How can an antibody grip a largely helical surface on which acidic, polar and greasy side chains lie side by side? Covering nonpolar groups is generally favorable, but every polar group stripped of its water needs something in return. That is the problem posed by this site on S-adenosylmethionine tRNA ribosyltransferase from Bacteroidota.

The target sequence, possibly one domain of the protein: MQHYEEIATTILSTATHRGAEKSTCPSEIARMLFPDNWRNHMQDVREVATDLHKKGSVVITQKGVPVDVEHMKGPVRIKISKIN

The starting antibody Fv: VH: EVQLLESGGGLVQPGGSLRLSCAASGFTIDIVKMSWVRQAPGKGLEWVSSIFVTVGTTYYADSVKGRFTISRDNSKNTLYLQMNSLRAEDTAVYYCARLLRPPSPILGGSPVWGQGTTVTVSS VL: QAVLTQPASLSASPGASASLTCTLRSGISVGSDFIYWYQQKPGSPPQYLLRYYSDSSKQQGSGVPSRFSGSKDASANAGILLISGLQSEDEADYYCMIVLRYETVFGGGTKLTVL

The predicted pose of the binder on its target:
């Protein structure tokens, strides 16, 4: 997966800064890294977020509830997990 | 003002151990990836280890795997490098670093390096 | 085969330009990488200069003069650090860096001499 480290660092830093009660989204992350080409990187961001979710680092939600990351469709939010 | 301050370097015999510390100020390490980078006398920079502090995921250069352990104490805002089974080729200045830029709106996030701590491994 | 290759040394005159290259190993495309550049003066830690991915995705380090700029040469598979209007204080070692999935990699460094 391209840019995994840049994307993962950006997701984790943004979600951690916002705290457990607030969220970010894939388009915000993509715009931070790839401002003139962010739409073409949305899938990369979603894939990295999914990997971080599987590792227990973030929670991916839709309409405030965690999603099944194997079947997620449409806009999602990303929140830091309470890891420590 | 963002600062990184390493400590714990010194003279040690081959096979010995040292623990390096890196105290961070001006930012919290739990929102970034932190790294150790070393530089042998007269040589270039060599990445040693990194940790995604929030999640605890660690990475090591092949040259130090099994001998070095990166860790942190979030309550002390401090990064550590435990170095075991030291060899002469581990002799270097060890830098603590935030090598990647954090996201722009979080905090003015240039990469930052500490001043380094010197490790000398000799008999 | 080194992942990143930099020439060991380069000389240029005050006021001229220096173009420092960072060539990626075959199989790693420069187009897919964020290229980071660091300057190191004798006795000091490295200092961040800039990051370059594309003209729309780049970042200058705080306090780094605009005469330092990044680019890429796709045909050479290389990142480029351009230093224009060379000054004596630009004499230093310059390192490129990329982040692969499991590791961070530095080039071997280029010693720039300003004569």
């Amino acid at each position: 997966m391209q840019h995994y480290e840049e994307i993962a660092t950006t997701i984790l830093s943004t979600a951690t800064h916002r705290g457990a009660e607030k969220s970010t989204c894939p388009s915000e992350i993509a715009r931070m890294l790839f401002p003139d080409n962010w739409r073409n990187h949305m899938q990369d961001v979603r894939e990295v977020a999914t990997d971080l979710h599987k590792k227990g680092s973030v929670v991916i939600t839709q309409k405030g509830v965690p999603v099944d990351v194997e079947h997620m469709k449409g806009p999602v939010r990303i929140k830091i997990s309470k890891i420590n | 003002e963002v600062q990184l301050l390493e400590s714990g370097g010194g003279l040690v015999q081959p096979g010995g151990s040292l623990r390096l510390s890196c105290a961070a100020s001006g930012f919290t390490i739990d929102i970034v990836k932190m790294s150790w980078v070393r530089q042998a006398p007269g040589k270039g920079l060599e990445w040693v280890s990194s940790i995604f502090v929030t999640v605890g995921t660690t990475y090591y250069a092949d040259s130090v795997k099994g001998r070095f352990t990166i860790s942190r104490d979030n309550s002390k805002n401090t990064l550590y490098l435990q170095m075991n089974s030291l060899r002469a080729e581990d002799t270097a200045v060890y830098y603590c670093a935030r090598l990647l830029r954090p996201p722009s709106p979080i905090l003015g996030g240039s990469p930052v390096w500490g001043q380094g701590t010197t490790v000398t491994v000799s008999s | 085969q080194a992942v990143l290759t930099q020439p060991a040394s380069l000389s240029a005159s005050p006021g001229a330009s220096a173009s420092l290259t960072c060539t990626l190993r075959s199989g790693i495309s420069v187009g897919s990488d964020f290229i980071y550049w660091y300057q190191q003066k004798p006795g000091s830690p490295p200092q961040y200069l800039l990051r370059y991915y594309s003209d729309s995705s780049k970042q200058q380090g705080s306090g780094v003069p605009s005469r330092f700029s990044g680019s890429k040469d796709a045909s050479a598979n290389a990142g480029i650090l351009l230093i224009s209007g060379l000054q004596s204080e630009d004499e230093a070692d310059y390192y490129c860096m990329i982040v692969l999935r499991y590791e961070t990699v530095f080039g071997g460094g280029t010693k720039l001499t300003v004569l």

Every structure and every verdict on binding here comes from computation, not experiment. HC and LC mark the binder's heavy and light chains, each numbered sequentially rather than by an antibody scheme. Each mutant is made from, and compared with, the current lead, initially the starting design.

## Mutant 1

Is a gain, a loss or no change in binding predicted from HC Ile106 to His?

Result: Essentially no change, so the starting design remains the current lead. At this CDR-H3 position, isoleucine and histidine both rest against target His17, and elsewhere HC Val55 picks up target Lys55. The contact with His17 apparently does not demand an aliphatic partner.

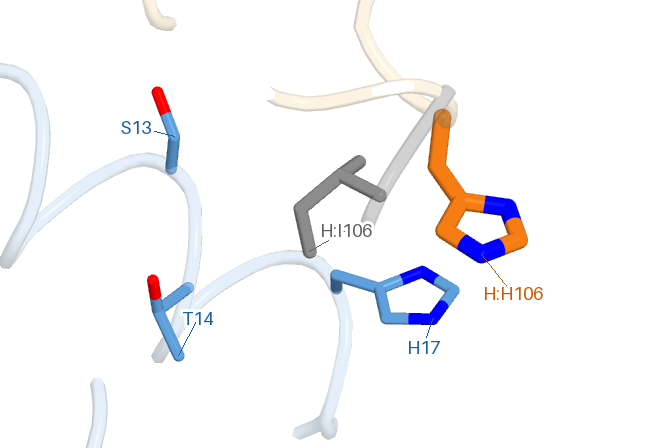
HC Ile106 to His, with the old side chain in gray, the new in orange, and target Ser13, Thr14 and His17 in blue. Each close-up shows one of several predicted models, with close polar atoms joined by dashes; some don't hold up in repeat predictions, and the text doesn't count them.

## Mutant 2

Is any binding penalty expected from HC Val55 to Pro with LC Phe34 to Thr?

Result: Yes, a large one, and neither is kept. In the current lead, HC Val55 in CDR-H2 meets target Ser57, while LC Phe34 in CDR-L1 nestles among target His3, Glu6, Leu33 and Phe34. The mutant cannot be placed reliably on the target. Threonine may leave the ring's space unfilled, or proline may distort its loop.

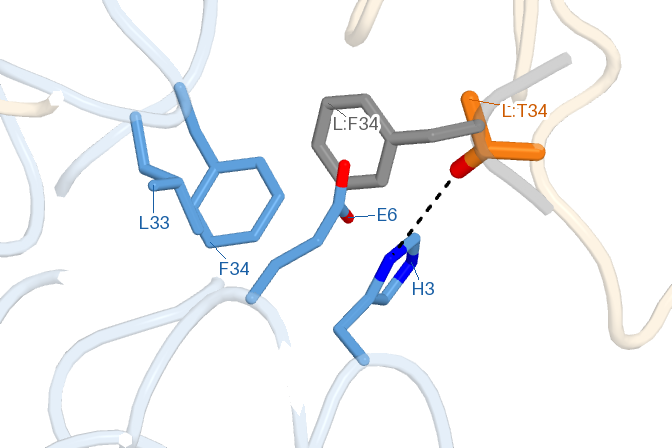
LC Phe34 to Thr, beside target His3, Glu6, Leu33 and Phe34.

## Mutant 3

If LC Tyr53 to Lys and LC Val99 to Ser are made, does modelled binding suffer?

Result: Yes, severely, so the current lead stands. LC Tyr53 in CDR-L2 lies against target His3 and Phe34, and LC Val99 in CDR-L3 against target Glu5. No dependable complex emerges after the mutations. Trading a ring for a flexible cation, and valine for a small alcohol, plausibly removes useful packing surface.

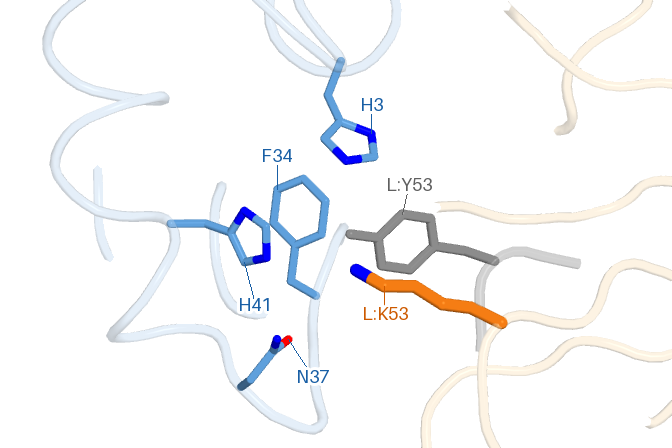
LC Tyr53 to Lys, with target His3, Phe34, Asn37 and His41.

## Mutant 4

Is HC Ile31 to Leu with LC Ser57 to His neutral for predicted binding?

Result: No, it is highly detrimental and is dropped. HC Ile31 in CDR-H1 contacts target Thr16 and makes a backbone hydrogen bond with target Ser13. LC Ser57 in CDR-L2 hydrogen-bonds to the backbone of target Leu33. The mutant's placement is uncertain, but histidine may be too bulky for serine's close approach, and leucine's different branching could also matter.

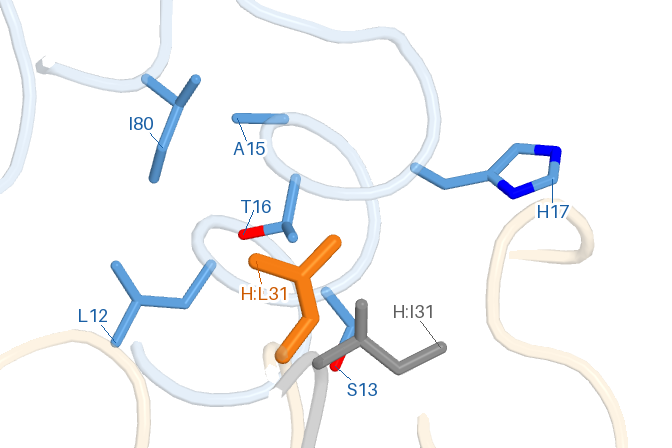
HC Ile31 to Leu, overlaid on the current lead's pose near target Leu12, Ser13, Thr16 and His17.

## Mutant 5

Is the computed effect on affinity of LC Phe34 to Ser with LC Ser56 to Met positive, negative or null?

Result: Strongly negative, leaving the current lead in place. Serine can hardly span the patch that LC Phe34 covers around target Leu33 and Phe34, while methionine adds bulk where LC Ser56, in CDR-L2, meets target Asp36. Without a trustworthy model of the complex, either explanation remains an inference.

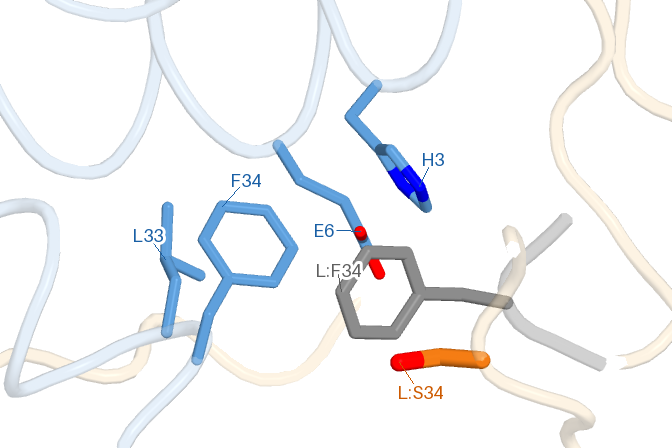
LC Phe34 to Ser, among target His3, Glu6, Leu33 and Phe34.

## Mutant 6

How do LC Tyr36 to Arg and LC Ser57 to Thr look for binding?

Result: Poor; predicted binding deteriorates, and both are discarded. LC Tyr36 in CDR-L1 only grazes target Glu6. Arginine could in principle pair with that acid, but no well-defined complex supports the idea. Threonine keeps the hydroxyl of LC Ser57, though its extra methyl might crowd the hydrogen bond to the target Leu33 backbone.

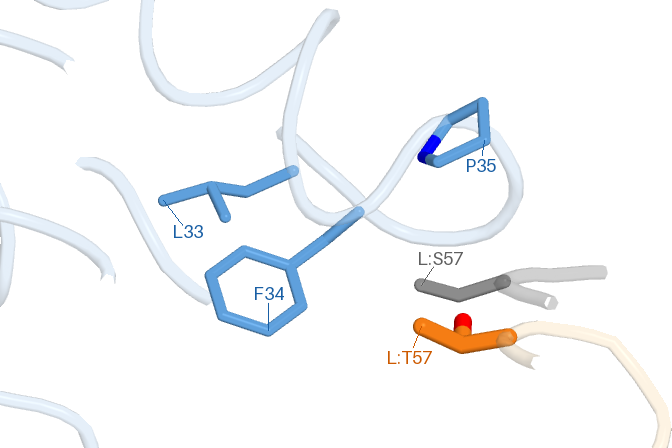
LC Ser57 to Thr, next to target Leu33, Phe34 and Pro35.

## Mutant 7

Gain, loss or no change in modelled binding from LC Ser32 to Asp with LC Phe34 to Asp?

Result: A large loss, so the current lead holds. LC Ser32 makes a backbone hydrogen bond with target His3, which LC Phe34 also touches. The mutant's own contacts are unresolved. Two new carboxylates in CDR-L1 probably sit badly near target Glu6 and the nonpolar target Leu33 and Phe34.

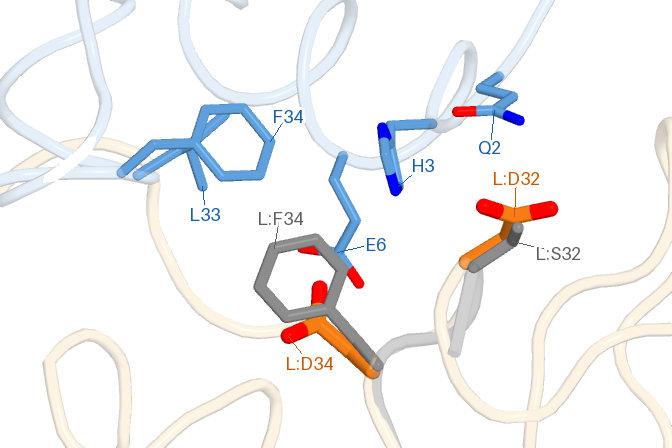
LC Ser32 to Asp and LC Phe34 to Asp, overlaid on the current lead's pose near target Gln2, His3, Glu6, Leu33 and Phe34.

## Mutant 8

Any predicted binding penalty from LC Phe34 to Gln with LC Ser56 to Trp?

Result: Yes, a penalty, and neither carries forward. Glutamine offers a polar amide where a ring meets target Leu33 and Phe34, and tryptophan is far larger than the serine beside target Asp36. The loss is milder than in Mutant 5, which alters the same positions, but the complex is too uncertain to show why.

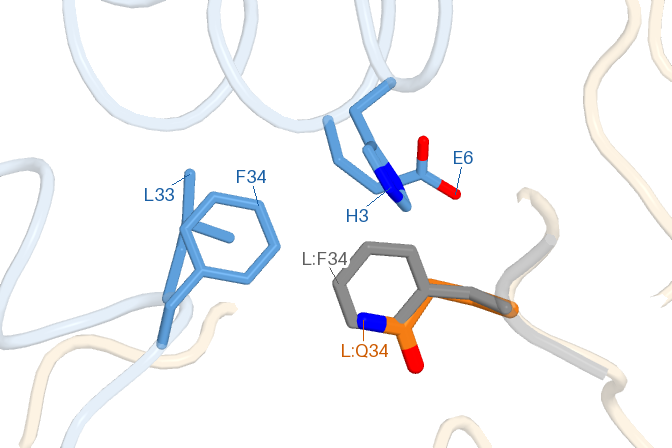
LC Phe34 to Gln, with target His3, Glu6, Leu33 and Phe34.

## Mutant 9

If HC Tyr59 to Leu is made, is binding expected to suffer?

Result: No, it holds roughly steady, and the current lead is retained. Either side chain at this CDR-H2 position merely brushes target Glu5, suggesting a peripheral role. HC Phe52 loses contact with target Thr9 and Leu12, and LC Tyr53 with target His3, at no evident cost.

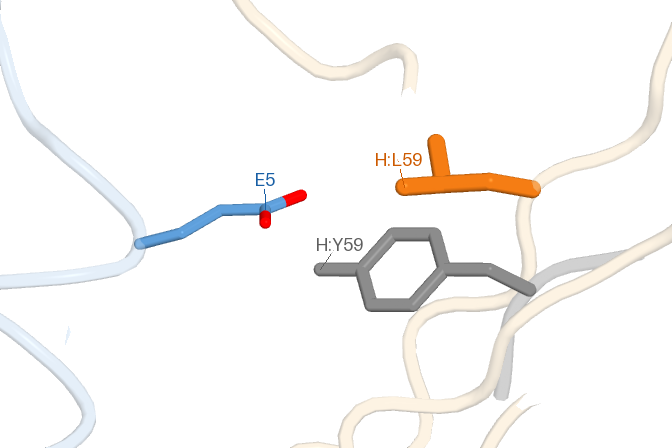
HC Tyr59 to Leu, near target Glu5.

## Mutant 10

Is HC Ile31 to Asp with HC Ile106 to Lys neutral as far as computed binding goes?

Result: No, it is very detrimental and is set aside. The isoleucines lie against target Thr16 and His17, respectively, and the mutant finds no convincing position on the target. Both mutations put charge where hydrocarbon meets this helix, which may cost hydration without supplying a partner.

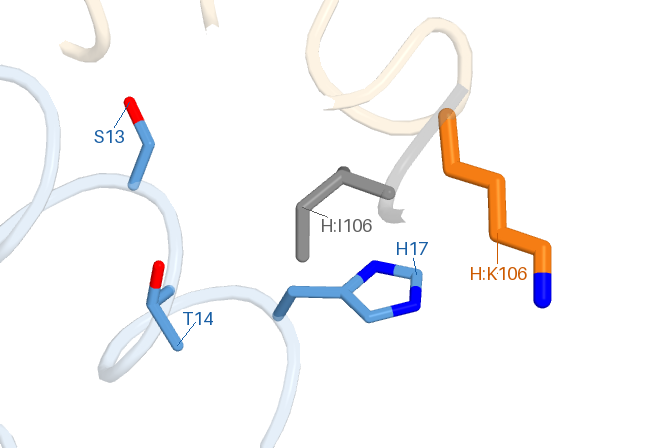
HC Ile106 to Lys, beside target Ser13, Thr14 and His17.

## Mutant 11

Is the predicted effect on affinity of HC Thr54 to Phe with LC Tyr53 to Leu positive, negative or null?

Result: Sharply negative, so the current lead stays. HC Thr54 in CDR-H2 touches target Ile80, where phenylalanine may not fit. Leucine keeps LC position 53 hydrophobic but lacks a flat face for target His3 and Phe34. The new contacts cannot be assigned, although this mutant and Mutant 3 are both consistent with a need for that ring.

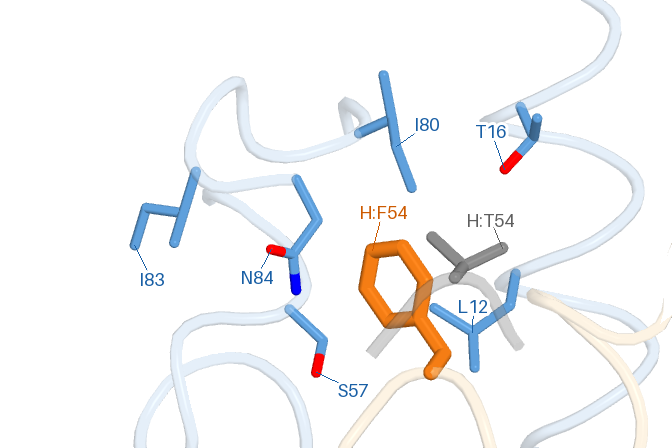
HC Thr54 to Phe, with target Leu12, Thr16, Ser57 and Ile80.

## Mutant 12

How does HC Lys33 to Leu look for binding?

Result: Promising: predicted binding improves, and this becomes the current lead. The CDR-H1 lysine forms a salt bridge with target Glu5, which leucine scarcely reaches. LC Tyr53 also loses its packing with target His3, and LC Ser56 with target Asp36, so the contacts do not explain the gain. Perhaps dehydrating the lysine costs more than its salt bridge repays.

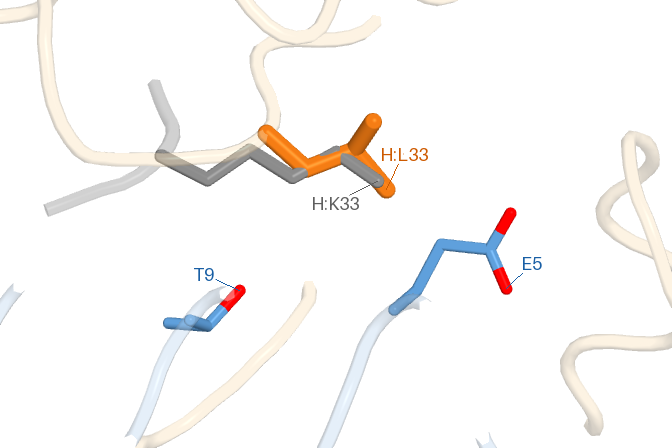
HC Lys33 to Leu, near target Glu5 and Thr9.

## Mutant 13

Gain, loss or no change in expected binding from LC Ser32 to His with LC Phe34 to Trp?

Result: A heavy loss; Mutant 12 remains the current lead. Both side chains grow where CDR-L1 meets target His3, and no reliable arrangement results. Tryptophan may be too large for the space by target Leu33 and Phe34, or histidine may disturb the neighboring backbone hydrogen bond.

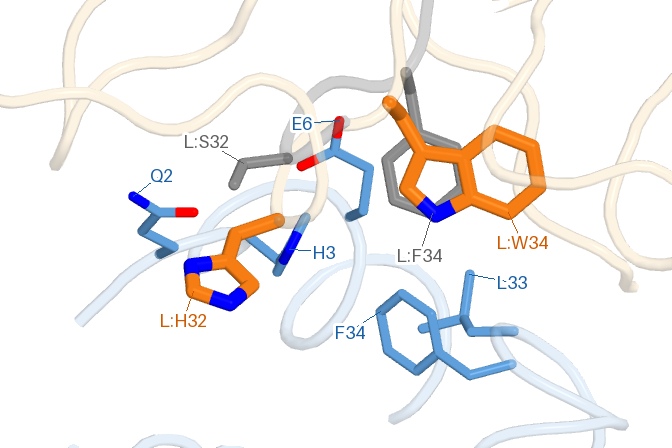
LC Ser32 to His and LC Phe34 to Trp, with target Gln2, His3, Glu6, Leu33 and Phe34.

## Mutant 14

Any modelled binding penalty from HC Arg101 to Pro with HC Ile106 to Pro?

Result: None; it is a large bonus, and this becomes the current lead. HC Arg101 has no consistent target partner, while its replacement skims target Thr9. HC Pro106 touches target His17 more lightly than isoleucine does. Between them, contact with target Ser13 passes from HC Pro102 to HC Pro103, which lets go of target Leu33. Proline restricts the backbone, so the pair may hold CDR-H3 in a suitable shape, though shedding a charge could also help. Neither mutation is tested alone.

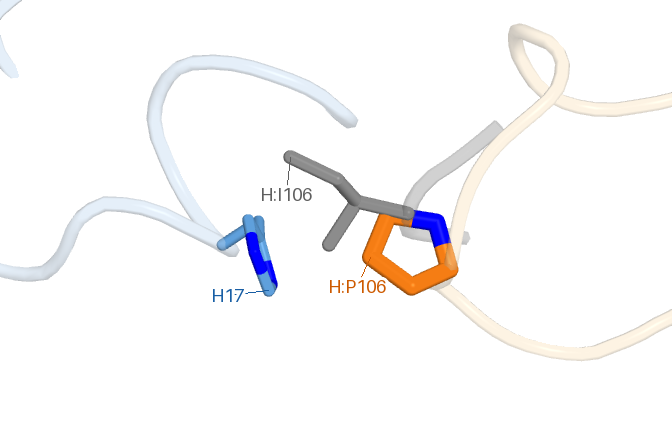
HC Ile106 to Pro, beside target His17.

## Mutant 15

If HC Val55 to Trp and LC Val99 to Tyr are made, does predicted binding suffer?

Result: Yes, so Mutant 14 stays the current lead. There HC Val55 rests on target Lys55, whereas tryptophan also reaches target Leu12, Leu52 and Ser57. LC Tyr99 keeps valine's contact with target Glu5. However, HC Phe52 trades target Leu12 for Tyr4, and HC Thr54 loses a backbone hydrogen bond with target Ser57. The added bulk may displace better interactions than it creates.

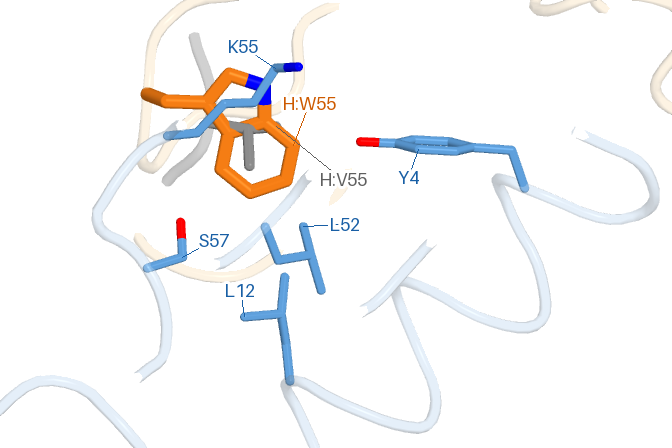
HC Val55 to Trp, among target Tyr4, Leu12, Leu52, Lys55 and Ser57.

## Mutant 16

Is HC Phe52 to Asn with LC Arg101 to Lys neutral for computed binding?

Result: No, it is detrimental and is not kept. HC Phe52 in CDR-H2 lies along target Glu5, Ala8, Thr9 and Leu12, whereas asparagine only hydrogen-bonds to Glu5. HC Tyr59 gains packing with that glutamate, but HC Thr54 loses its backbone bond with target Ser57. Either residue at LC position 101, in CDR-L3, hardly reaches target Met1, making the missing ring the likelier, though unproven, cause.

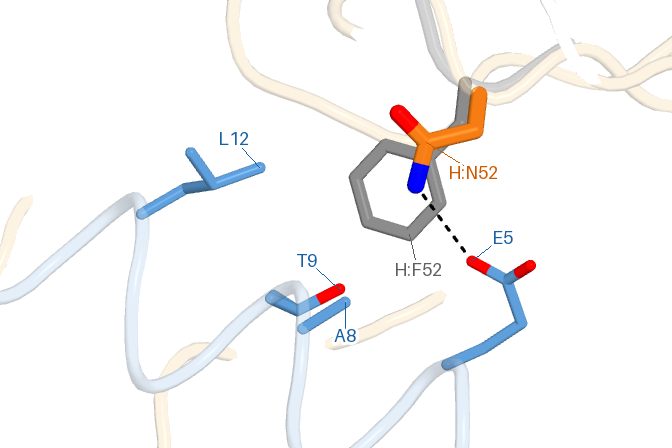
HC Phe52 to Asn, with target Glu5, Ala8, Thr9 and Leu12.

## Mutant 17

Is the expected effect on affinity of HC Pro106 to Ala with LC Asp33 to Ser positive, negative or null?

Result: Positive, and both join the current lead. Alanine, like proline, just brushes target His17. In CDR-L1, LC Ser33 gives up aspartate's faint contact with target His3, while neighboring LC Ser32 gains a hydrogen bond to target Gln2. That bond may contribute, but the mutations' effects cannot be separated. Proline at HC position 106 appears dispensable.

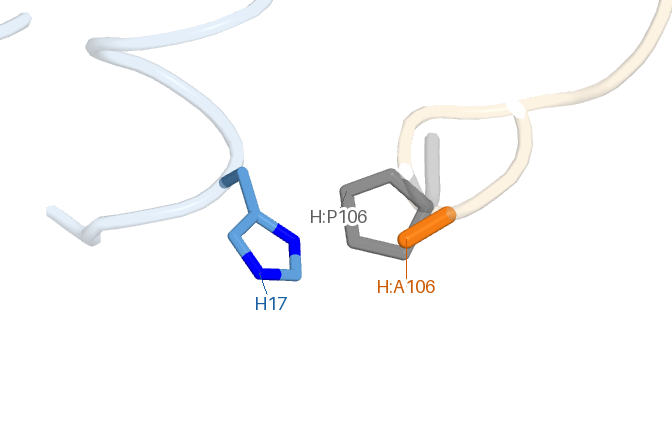
HC Pro106 to Ala, near target His17.

## The final design

The best design overall is Mutant 17: VH: EVQLLESGGGLVQPGGSLRLSCAASGFTIDIVLMSWVRQAPGKGLEWVSSIFVTVGTTYYADSVKGRFTISRDNSKNTLYLQMNSLRAEDTAVYYCARLLPPPSPALGGSPVWGQGTTVTVSS VL: QAVLTQPASLSASPGASASLTCTLRSGISVGSSFIYWYQQKPGSPPQYLLRYYSDSSKQQGSGVPSRFSGSKDASANAGILLISGLQSEDEADYYCMIVLRYETVFGGGTKLTVL

It differs from the start by HC Lys33 to Leu, HC Arg101 to Pro, HC Ile106 to Ala and LC Asp33 to Ser. Its predicted binding is far better, and its interface is modelled with confidence.

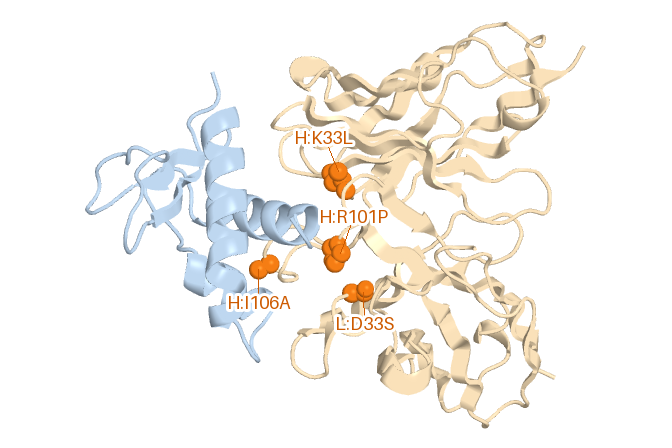
The final complex, with the target in pale blue, the binder in pale orange and side chains that differ from the start as orange spheres.

## What this target wants

The predictions favor aromatic rings on the nonpolar patches: LC Phe34 among target His3, Glu6, Leu33 and Phe34, LC Tyr53 against target Phe34, and HC Phe52 on target Ala8 and Leu12. Every mutant replacing one fares worse, though each carries a second mutation.

Around these, they favor aliphatic packing: HC Ile31 on target Thr16, HC Val55 on target Lys55, HC Leu100 and LC Val99 on target Glu5, HC Pro103 on target Thr10, Ser13 and Met32, and HC Leu107 on target Ser13, Thr14 and His17.

Hydroxyl-bearing residues supply the hydrogen bonds: LC Ser32 to target Gln2 and, through backbone, His3; LC Tyr36 to target Glu6; LC Ser54 and Ser56 to target Asp36; and LC Ser57 to the target Leu33 backbone.

The predictions also prefer leucine to a salt-bridging lysine at HC position 33 and favor designs with HC Pro101, while HC position 106 accepts several side chains. With the caution that paired mutations require, they argue against enlarging the contact serines, putting charges at packing positions, and adding bulk that dislodges a neighbor.